# Side-chain replacements in a minibinder against a STAS domain-containing protein

Target, a STAS domain-containing protein from Aurantimonadaceae: MPRKSTKASSVEGTVYSLPPVLDLKAATPLVEKLMSLKGQNIVLDASKVERLGTQCVQILIAAAATWKDDMASFAIAEPSDSFTSGLHVLGLTPQAILEKEVAQ

Starting minibinder, 83 residues: SKAEEARNKAVFKAGYKYLEELKKVSPEKADELIKLAERAEKSGKLSHRRVGVRILLMVMDAEPEDMEEVLKVAIKILPFILN

Backbone model:
Amino acid sequence: MPRKSTKASSVEGTVYSLPPVLDLKAATPLVEKLMSLKGQNIVLDASKVERLGTQCVQILIAAAATWKDDMASFAIAEPSDSFTSGLHVLGLTPQAILEKEVAQ
Amino acid sequence: SKAEEARNKAVFKAGYKYLEELKKVSPEKADELIKLAERAEKSGKLSHRRVGVRILLMVMDAEPEDMEEVLKVAIKILPFILN
Repeated sequence: MPRKSTKASSVEGTVYSLPPVLDLKAATPLVEKLMSLKGQNIVLDASKVERLGTQCVQILIAAAATWKDDMASFAIAEPSDSFTSGLHVLGLTPQAILEKEVAQ
Repeated sequence: SKAEEARNKAVFKAGYKYLEELKKVSPEKADELIKLAERAEKSGKLSHRRVGVRILLMVMDAEPEDMEEVLKVAIKILPFILN
């Protein structure tokens, strides 16, 4: 049986720390940042998020689908309570973003 | 699923009707978004149709005072995904 763990089993890629306020005003900068990272394995550090608006959630869902189509890794790390609560308003969890775009 | 695809189709239809009305106040952005939504709907990838649905729902749910910025975001998101 192949072993589960390898040197590369941890999340690898470019880390981008999401800003504390992910509201409508942050939506365009967020899209632009993700466009600049397209094609790279990425980890979005969600630990500092204090507010997560609907538009930024849609951007994250769309990005997860794009990275999947590109065969590149896309991960959300250390989601803050506010990040998780923002997703919960829409009936989502951080993992559901990844699973929903994939499971379809 | 057939249920999901039926819901997606209904959202696209409602979205086009909504965007046609938005042409009265934001003709260029509304027309551009209609064209992008049509590309997403006709895509062979379910992921593109799902993103299209989410973007249209976002636009239809937006408050009037936010609408110009929401349209701007939608127009930027869809080409990023559809490439």

The site was largely helical. Target residues L24, A27, M35, I59, I61, A62 and A63 offered a nonpolar surface, accompanied by polar T28, Q55 and Q58 and charged E32, K38 and D69. The binder met them with helices 3 and 4.

All structures and changes in binding were computed rather than measured. Each mutant was built on the running best, initially the starting design, and every replacement was in the binder.

## 1. E4→D and F80→V

E4 in helix 1 grazed target Q104, while F80 in helix 4 lay against target L34, M35, K38, A63 and W67. Set against the running best, the mutant was predicted to be a weaker binder and was dropped.

D4 had no lasting contact, V80 reached only target M35 and K38, and the binder shifted. Valine was probably too short for this patch, although its effect was not isolated.

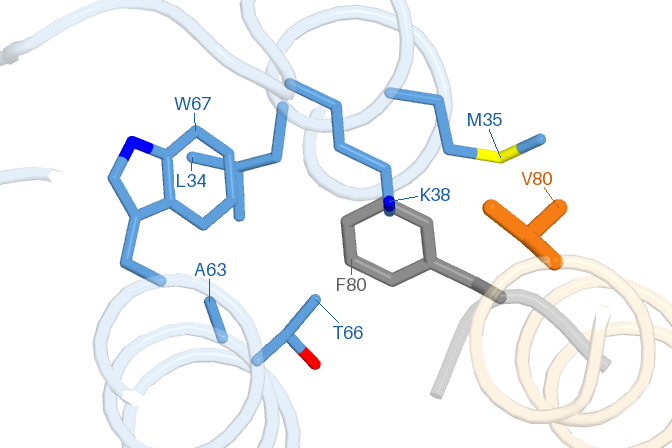
F80→V near target M35, K38 and W67, with the old side chain gray, the new one orange and target residues blue. The close-ups each come from a single predicted structure, whose polar contacts are dashed; only those that persist from model to model count as bonds in the text.

## 2. K29→L

K29 in helix 2 had no persistent contact with the target. The replacement stabilized the modelled complex, and this mutant became the running best.

L29 made no contact either, and binder R54 stopped resting on target Q58. The contacts did not explain the gain.

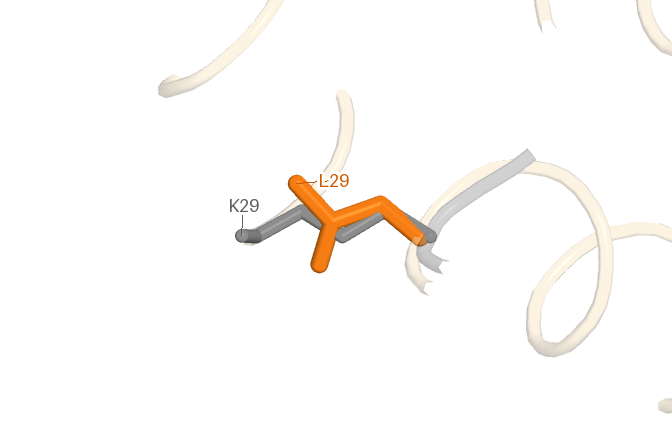
K29→L, with no target residue near enough to draw.

## 3. P27→E and P79→L

Neither P27 in helix 2 nor P79 in helix 4 steadily touched the target. The mutant was expected to surpass the running best in binding, and both replacements were carried forward.

Neither new side chain engaged the target. Proline lacks the amide hydrogen used in helical hydrogen bonds, so removing one or both may have favored the binder's helices.

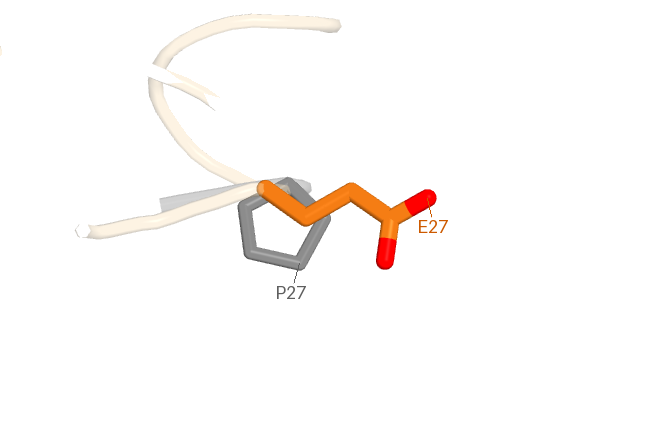
P27→E, with no target residue within drawing range.

## 4. S47→H and I77→M

S47 in helix 3 hydrogen-bonded to target D69, and I77 in helix 4 rested on target Q58 and I59. The predicted complex was far looser than with the running best, so neither replacement was kept.

H47 traded the hydrogen bond for contact with target A65, while M77 kept isoleucine's partners. Histidine's bulk or methionine's flexibility may have spoiled the fit.

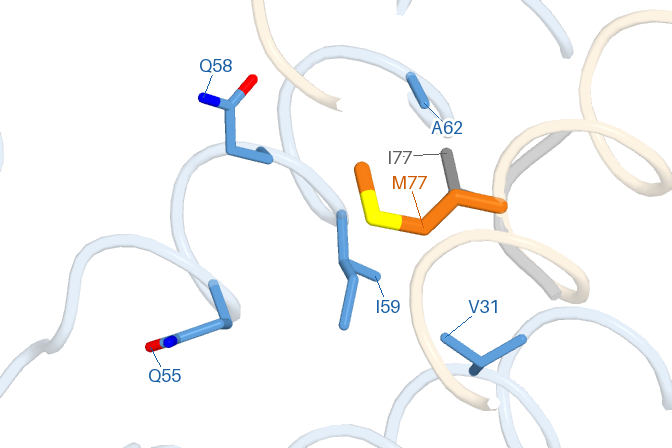
I77→M beside target V31, Q58 and I59.

## 5. V73→F and I81→V

In helix 4, V73 contacted target A27 and I81 contacted target A62. Together, the replacements greatly weakened predicted binding and were discarded.

F73 spread across target A27, V31, Q55 and I59, whereas V81 only brushed target T66. Despite its wider reach, the ring may have crowded the interface; lost packing at position 81 could also have contributed.

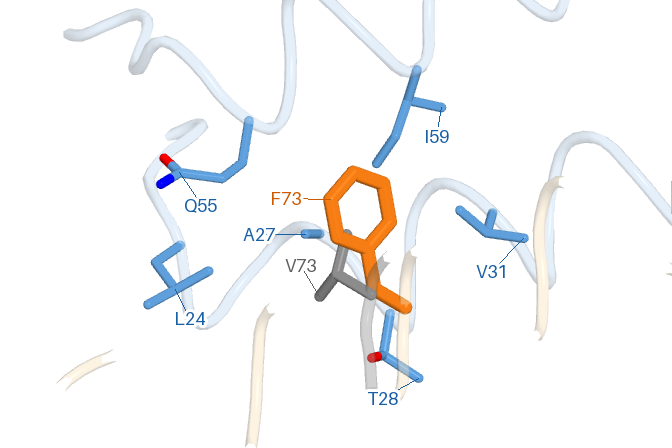
V73→F among target A27, V31, Q55 and I59.

## 6. R7→S and F80→H

R7 in helix 1 had no regular target partner, while F80 touched target L34, M35, A63, T66 and W67. The mutant was modelled as a much weaker binder than the running best and was set aside.

S7 remained out of contact, and H80 retained only target M35. A polar imidazole plausibly suited this hydrophobic patch poorly. New contacts elsewhere, including a hydrogen bond from binder R54 to target Q58, did not compensate.

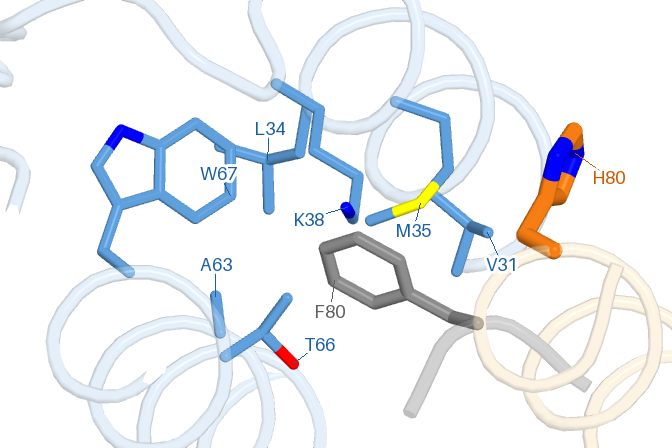
F80→H facing target L34, M35, A63 and W67.

## 7. V51→I and F80→L

V51 in helix 3 sat against target A62, and F80 occupied the patch around target M35 and W67. The computed outcome was a more stable complex, and both replacements entered the running best.

I51 reached target I61 as well as A62. L80 nestled against target V31, M35 and A63, and both it and binder N83 formed backbone hydrogen bonds with target K38. Medium-sized aliphatic side chains appeared to match these surfaces, though neither replacement could be credited alone.

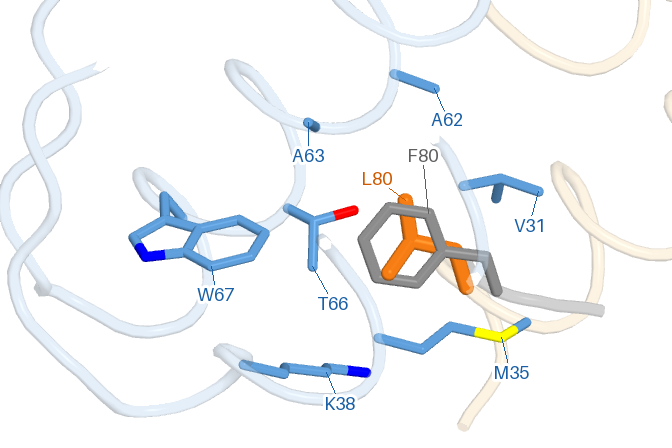
F80→L among target V31, M35, K38 and A63.

## 8. D66→E

D66 in helix 4 leaned on target L24. With glutamate there, the mutant was expected to roughly equal the running best in binding, and D66 stayed.

E66 touched the same leucine, suggesting that an extra methylene with unchanged charge added little.

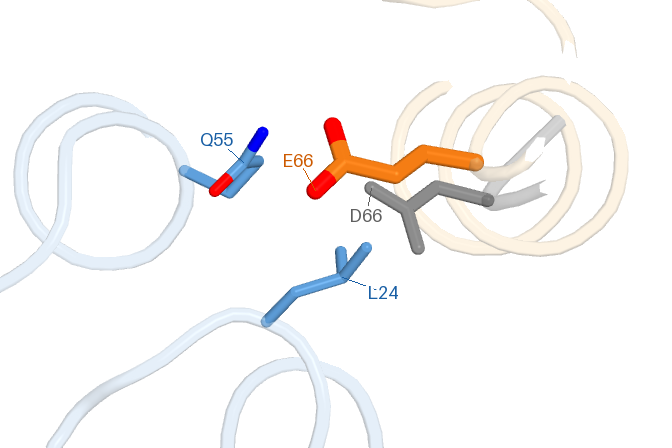
D66→E near target L24 and Q55.

## 9. V73→T and L79→K

In helix 4, V73 lay against target A27 and I59, and L79 skimmed target M35. The modelled complex was looser than with the running best, and the mutant was dropped.

Both new residues kept those contacts, and binder K45 gained a salt bridge to target D69. Threonine resembles valine in shape, so placing its hydroxyl against nonpolar partners was a plausible cost, although K79 may have shared responsibility.

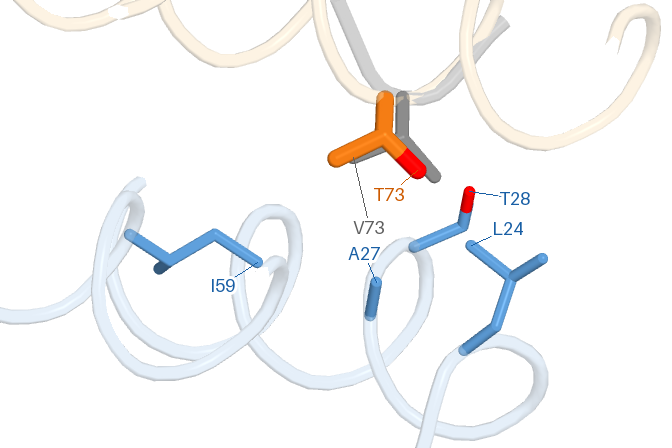
V73→T beside target A27 and I59.

## 10. I51→M and K76→W

I51 contacted target I61 and A62. K76 in helix 4 ran along target T28, V31 and E32, forming a salt bridge with the last. The replacements weakened computed binding and were not retained.

Both new side chains kept the same neighbors, but W76 could not form the salt bridge. That loss may have mattered, as may the exchange of a branched side chain for flexible methionine.

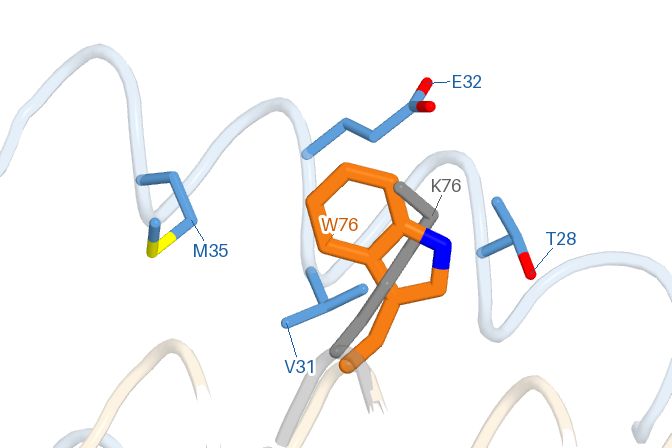
K76→W alongside target T28, V31 and E32.

## 11. M58→S and N83→E

M58 in helix 3 rested on target Q55 and Q58, and C-terminal N83 had a backbone hydrogen bond with target K38. The mutant was predicted to be about as strong a binder as the running best and was not adopted.

S58 hydrogen-bonded to target Q58, perhaps offsetting the lost packing, and E83 preserved the backbone bond. Target D69 lost its hydrogen bond to binder S47 but gained a salt bridge to binder K45.

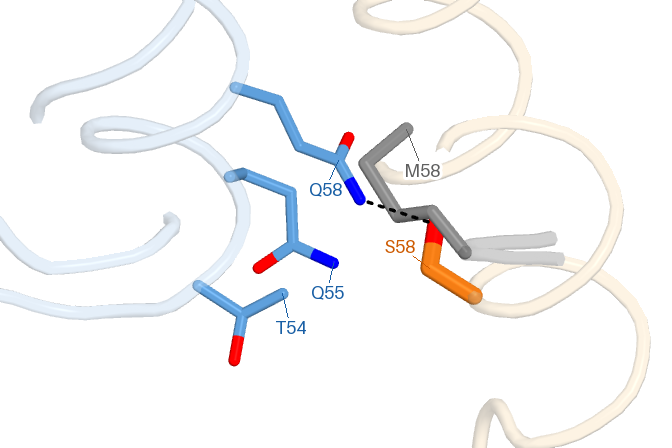
M58→S near target T54, Q55 and Q58.

## 12. D66→L

D66 placed an acidic side chain beside target L24. Leucine left the modelled complex essentially as stable as before and was not kept.

L66 also touched L24, while binder E69 lost its hydrogen bond to target T28 and binder V73 parted from target I59. Any hydrophobic benefit was apparently small or cancelled out.

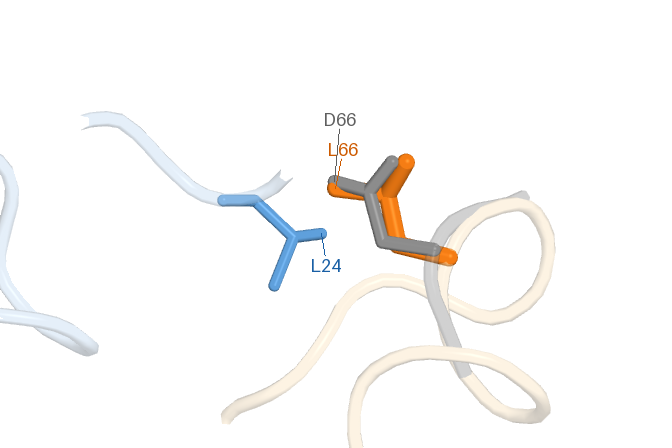
D66→L next to target L24.

## 13. D66→M

The same aspartate, still against target L24, was replaced by methionine. The mutant was expected to approximately match the running best, which remained in place.

M66 maintained the contact. With acidic and nonpolar residues faring alike, this position seemed insensitive to side-chain chemistry.

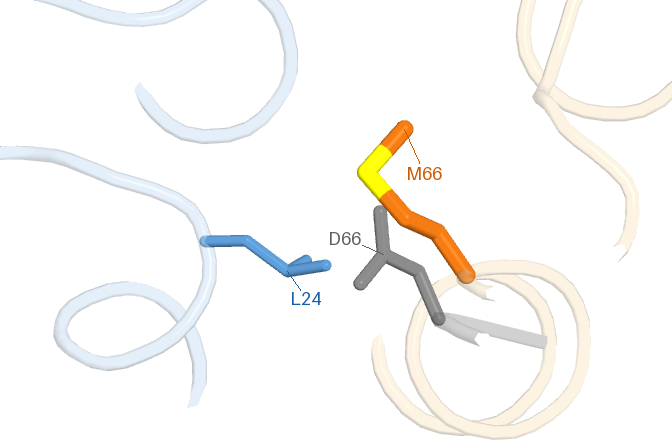
D66→M next to target L24.

## 14. S26→D and E63→P

S26 and E63 lay in binder loops without sustained target contact. The predicted complex was about as tight as with the running best, and neither replacement was carried forward.

D26 and P63 also stayed clear of the target, which probably accounted for the neutral result.

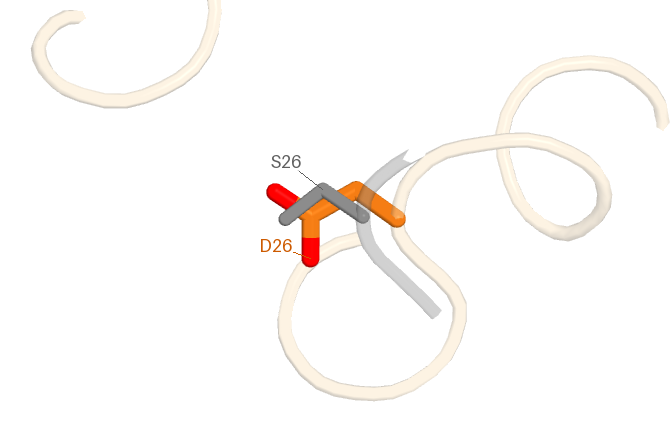
S26→D, with no target residue close enough to appear.

## 15. L80→E and I81→W

L80 contacted target V31, M35 and A63 and had a backbone bond with K38, while I81 lightly touched target A62 and T66. The pair sharply weakened predicted binding and was rejected.

E80 kept only target M35, W81 covered target V31, L34, M35, A62 and A63, and the binder moved. The carboxylate probably disfavored the nonpolar patch, and fitting tryptophan there may have displaced helix 4, which lost contacts with target T28, Q58 and I59.

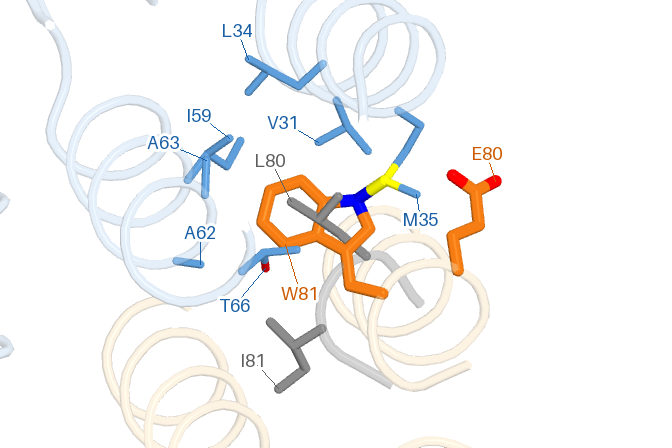
L80→E and I81→W among target V31, L34, M35, A62 and A63.

## 16. M58→L and V73→T

M58 touched target Q55 and Q58, and V73 touched target A27 and I59. Compared with the running best, the mutant was a far weaker predicted binder and was discarded.

L58 contacted target T54 and Q58, while T73 kept valine's partners. Both mutants carrying T73 had now lost ground, consistent with a poorly accommodated hydroxyl, though neither isolated it. Leucine's different shape at position 58 may have added to the cost.

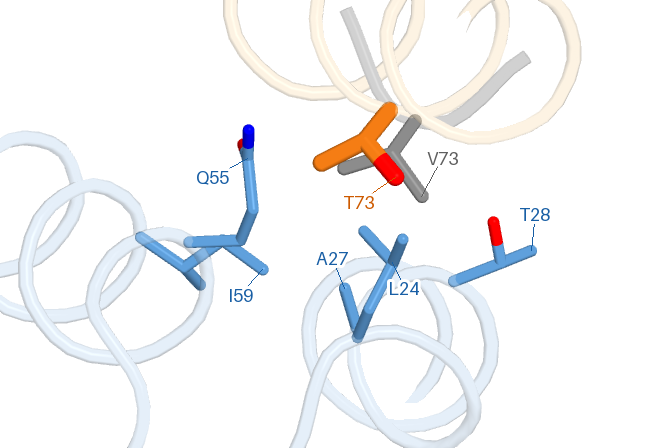
V73→T near target A27, Q55 and I59.

## 17. N83→R

N83 met target K38 through a backbone hydrogen bond. The replacement left the computed stability of the complex about the same, and N83 was retained.

R83 made the same bond, as glutamate had, suggesting that the side chain mattered little here.

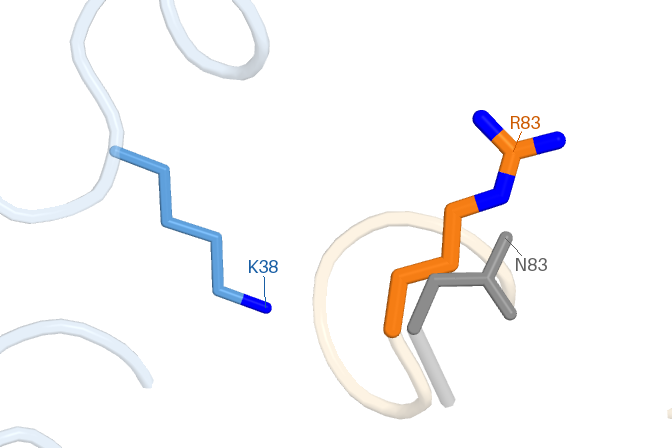
N83→R beside target K38.

## 18. K45→S

K45, in a binder loop, made only glancing contact with target D69. The mutant was expected to bind about as well as the running best and was not taken forward.

S45 had no stable contact, and binder S47 lost its hydrogen bond to D69. These polar interactions apparently contributed little.

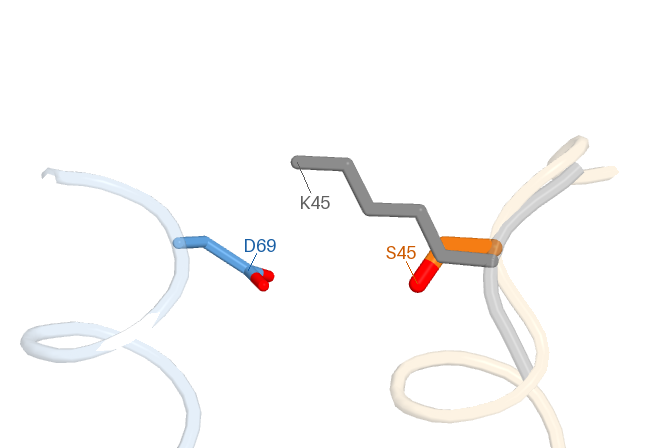
K45→S near target D69.

## The final design and what the target favors

Mutant 7 was the overall best, carrying P27→E, K29→L, V51→I, P79→L and F80→L. It was predicted to bind far better than the starting design, with a confidently modelled interface.

Final sequence: SKAEEARNKAVFKAGYKYLEELKKVSEELADELIKLAERAEKSGKLSHRRIGVRILLMVMDAEPEDMEEVLKVAIKILLLILN

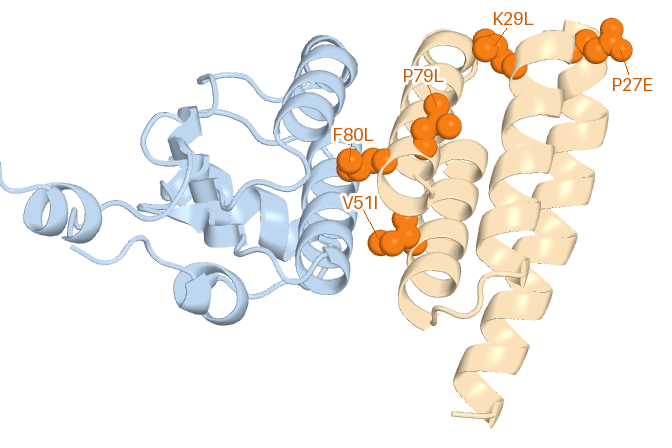
The final complex, with the target pale blue, the binder pale orange and side chains that differ from the start as orange spheres.

The predictions favored medium-sized or small branched aliphatic side chains on helices 3 and 4. Binder I51 met target I61 and A62, binder V73 met A27 and I59, binder I77 met Q58 and I59, and binder L80 met V31, M35 and A63. Beside this core, lysine at binder position 76 supplied both packing and a charge complementary to target E32. Gains also arose without direct contact, from L29 and the joint replacement of two helical prolines.

Binder positions 45, 66 and 83 tolerated the residues tried, and position 58 accepted a hydrogen-bonding serine. The predictions disfavored mutants with short, polar or acidic residues at 80, threonine or phenylalanine at 73, methionine at 51 or 77, histidine at 47, leucine at 58, tryptophan at 76, or valine or tryptophan at 81. Each came with a second replacement, so these cautions are inferences, but together they pointed to a close nonpolar fit without added bulk or buried polarity.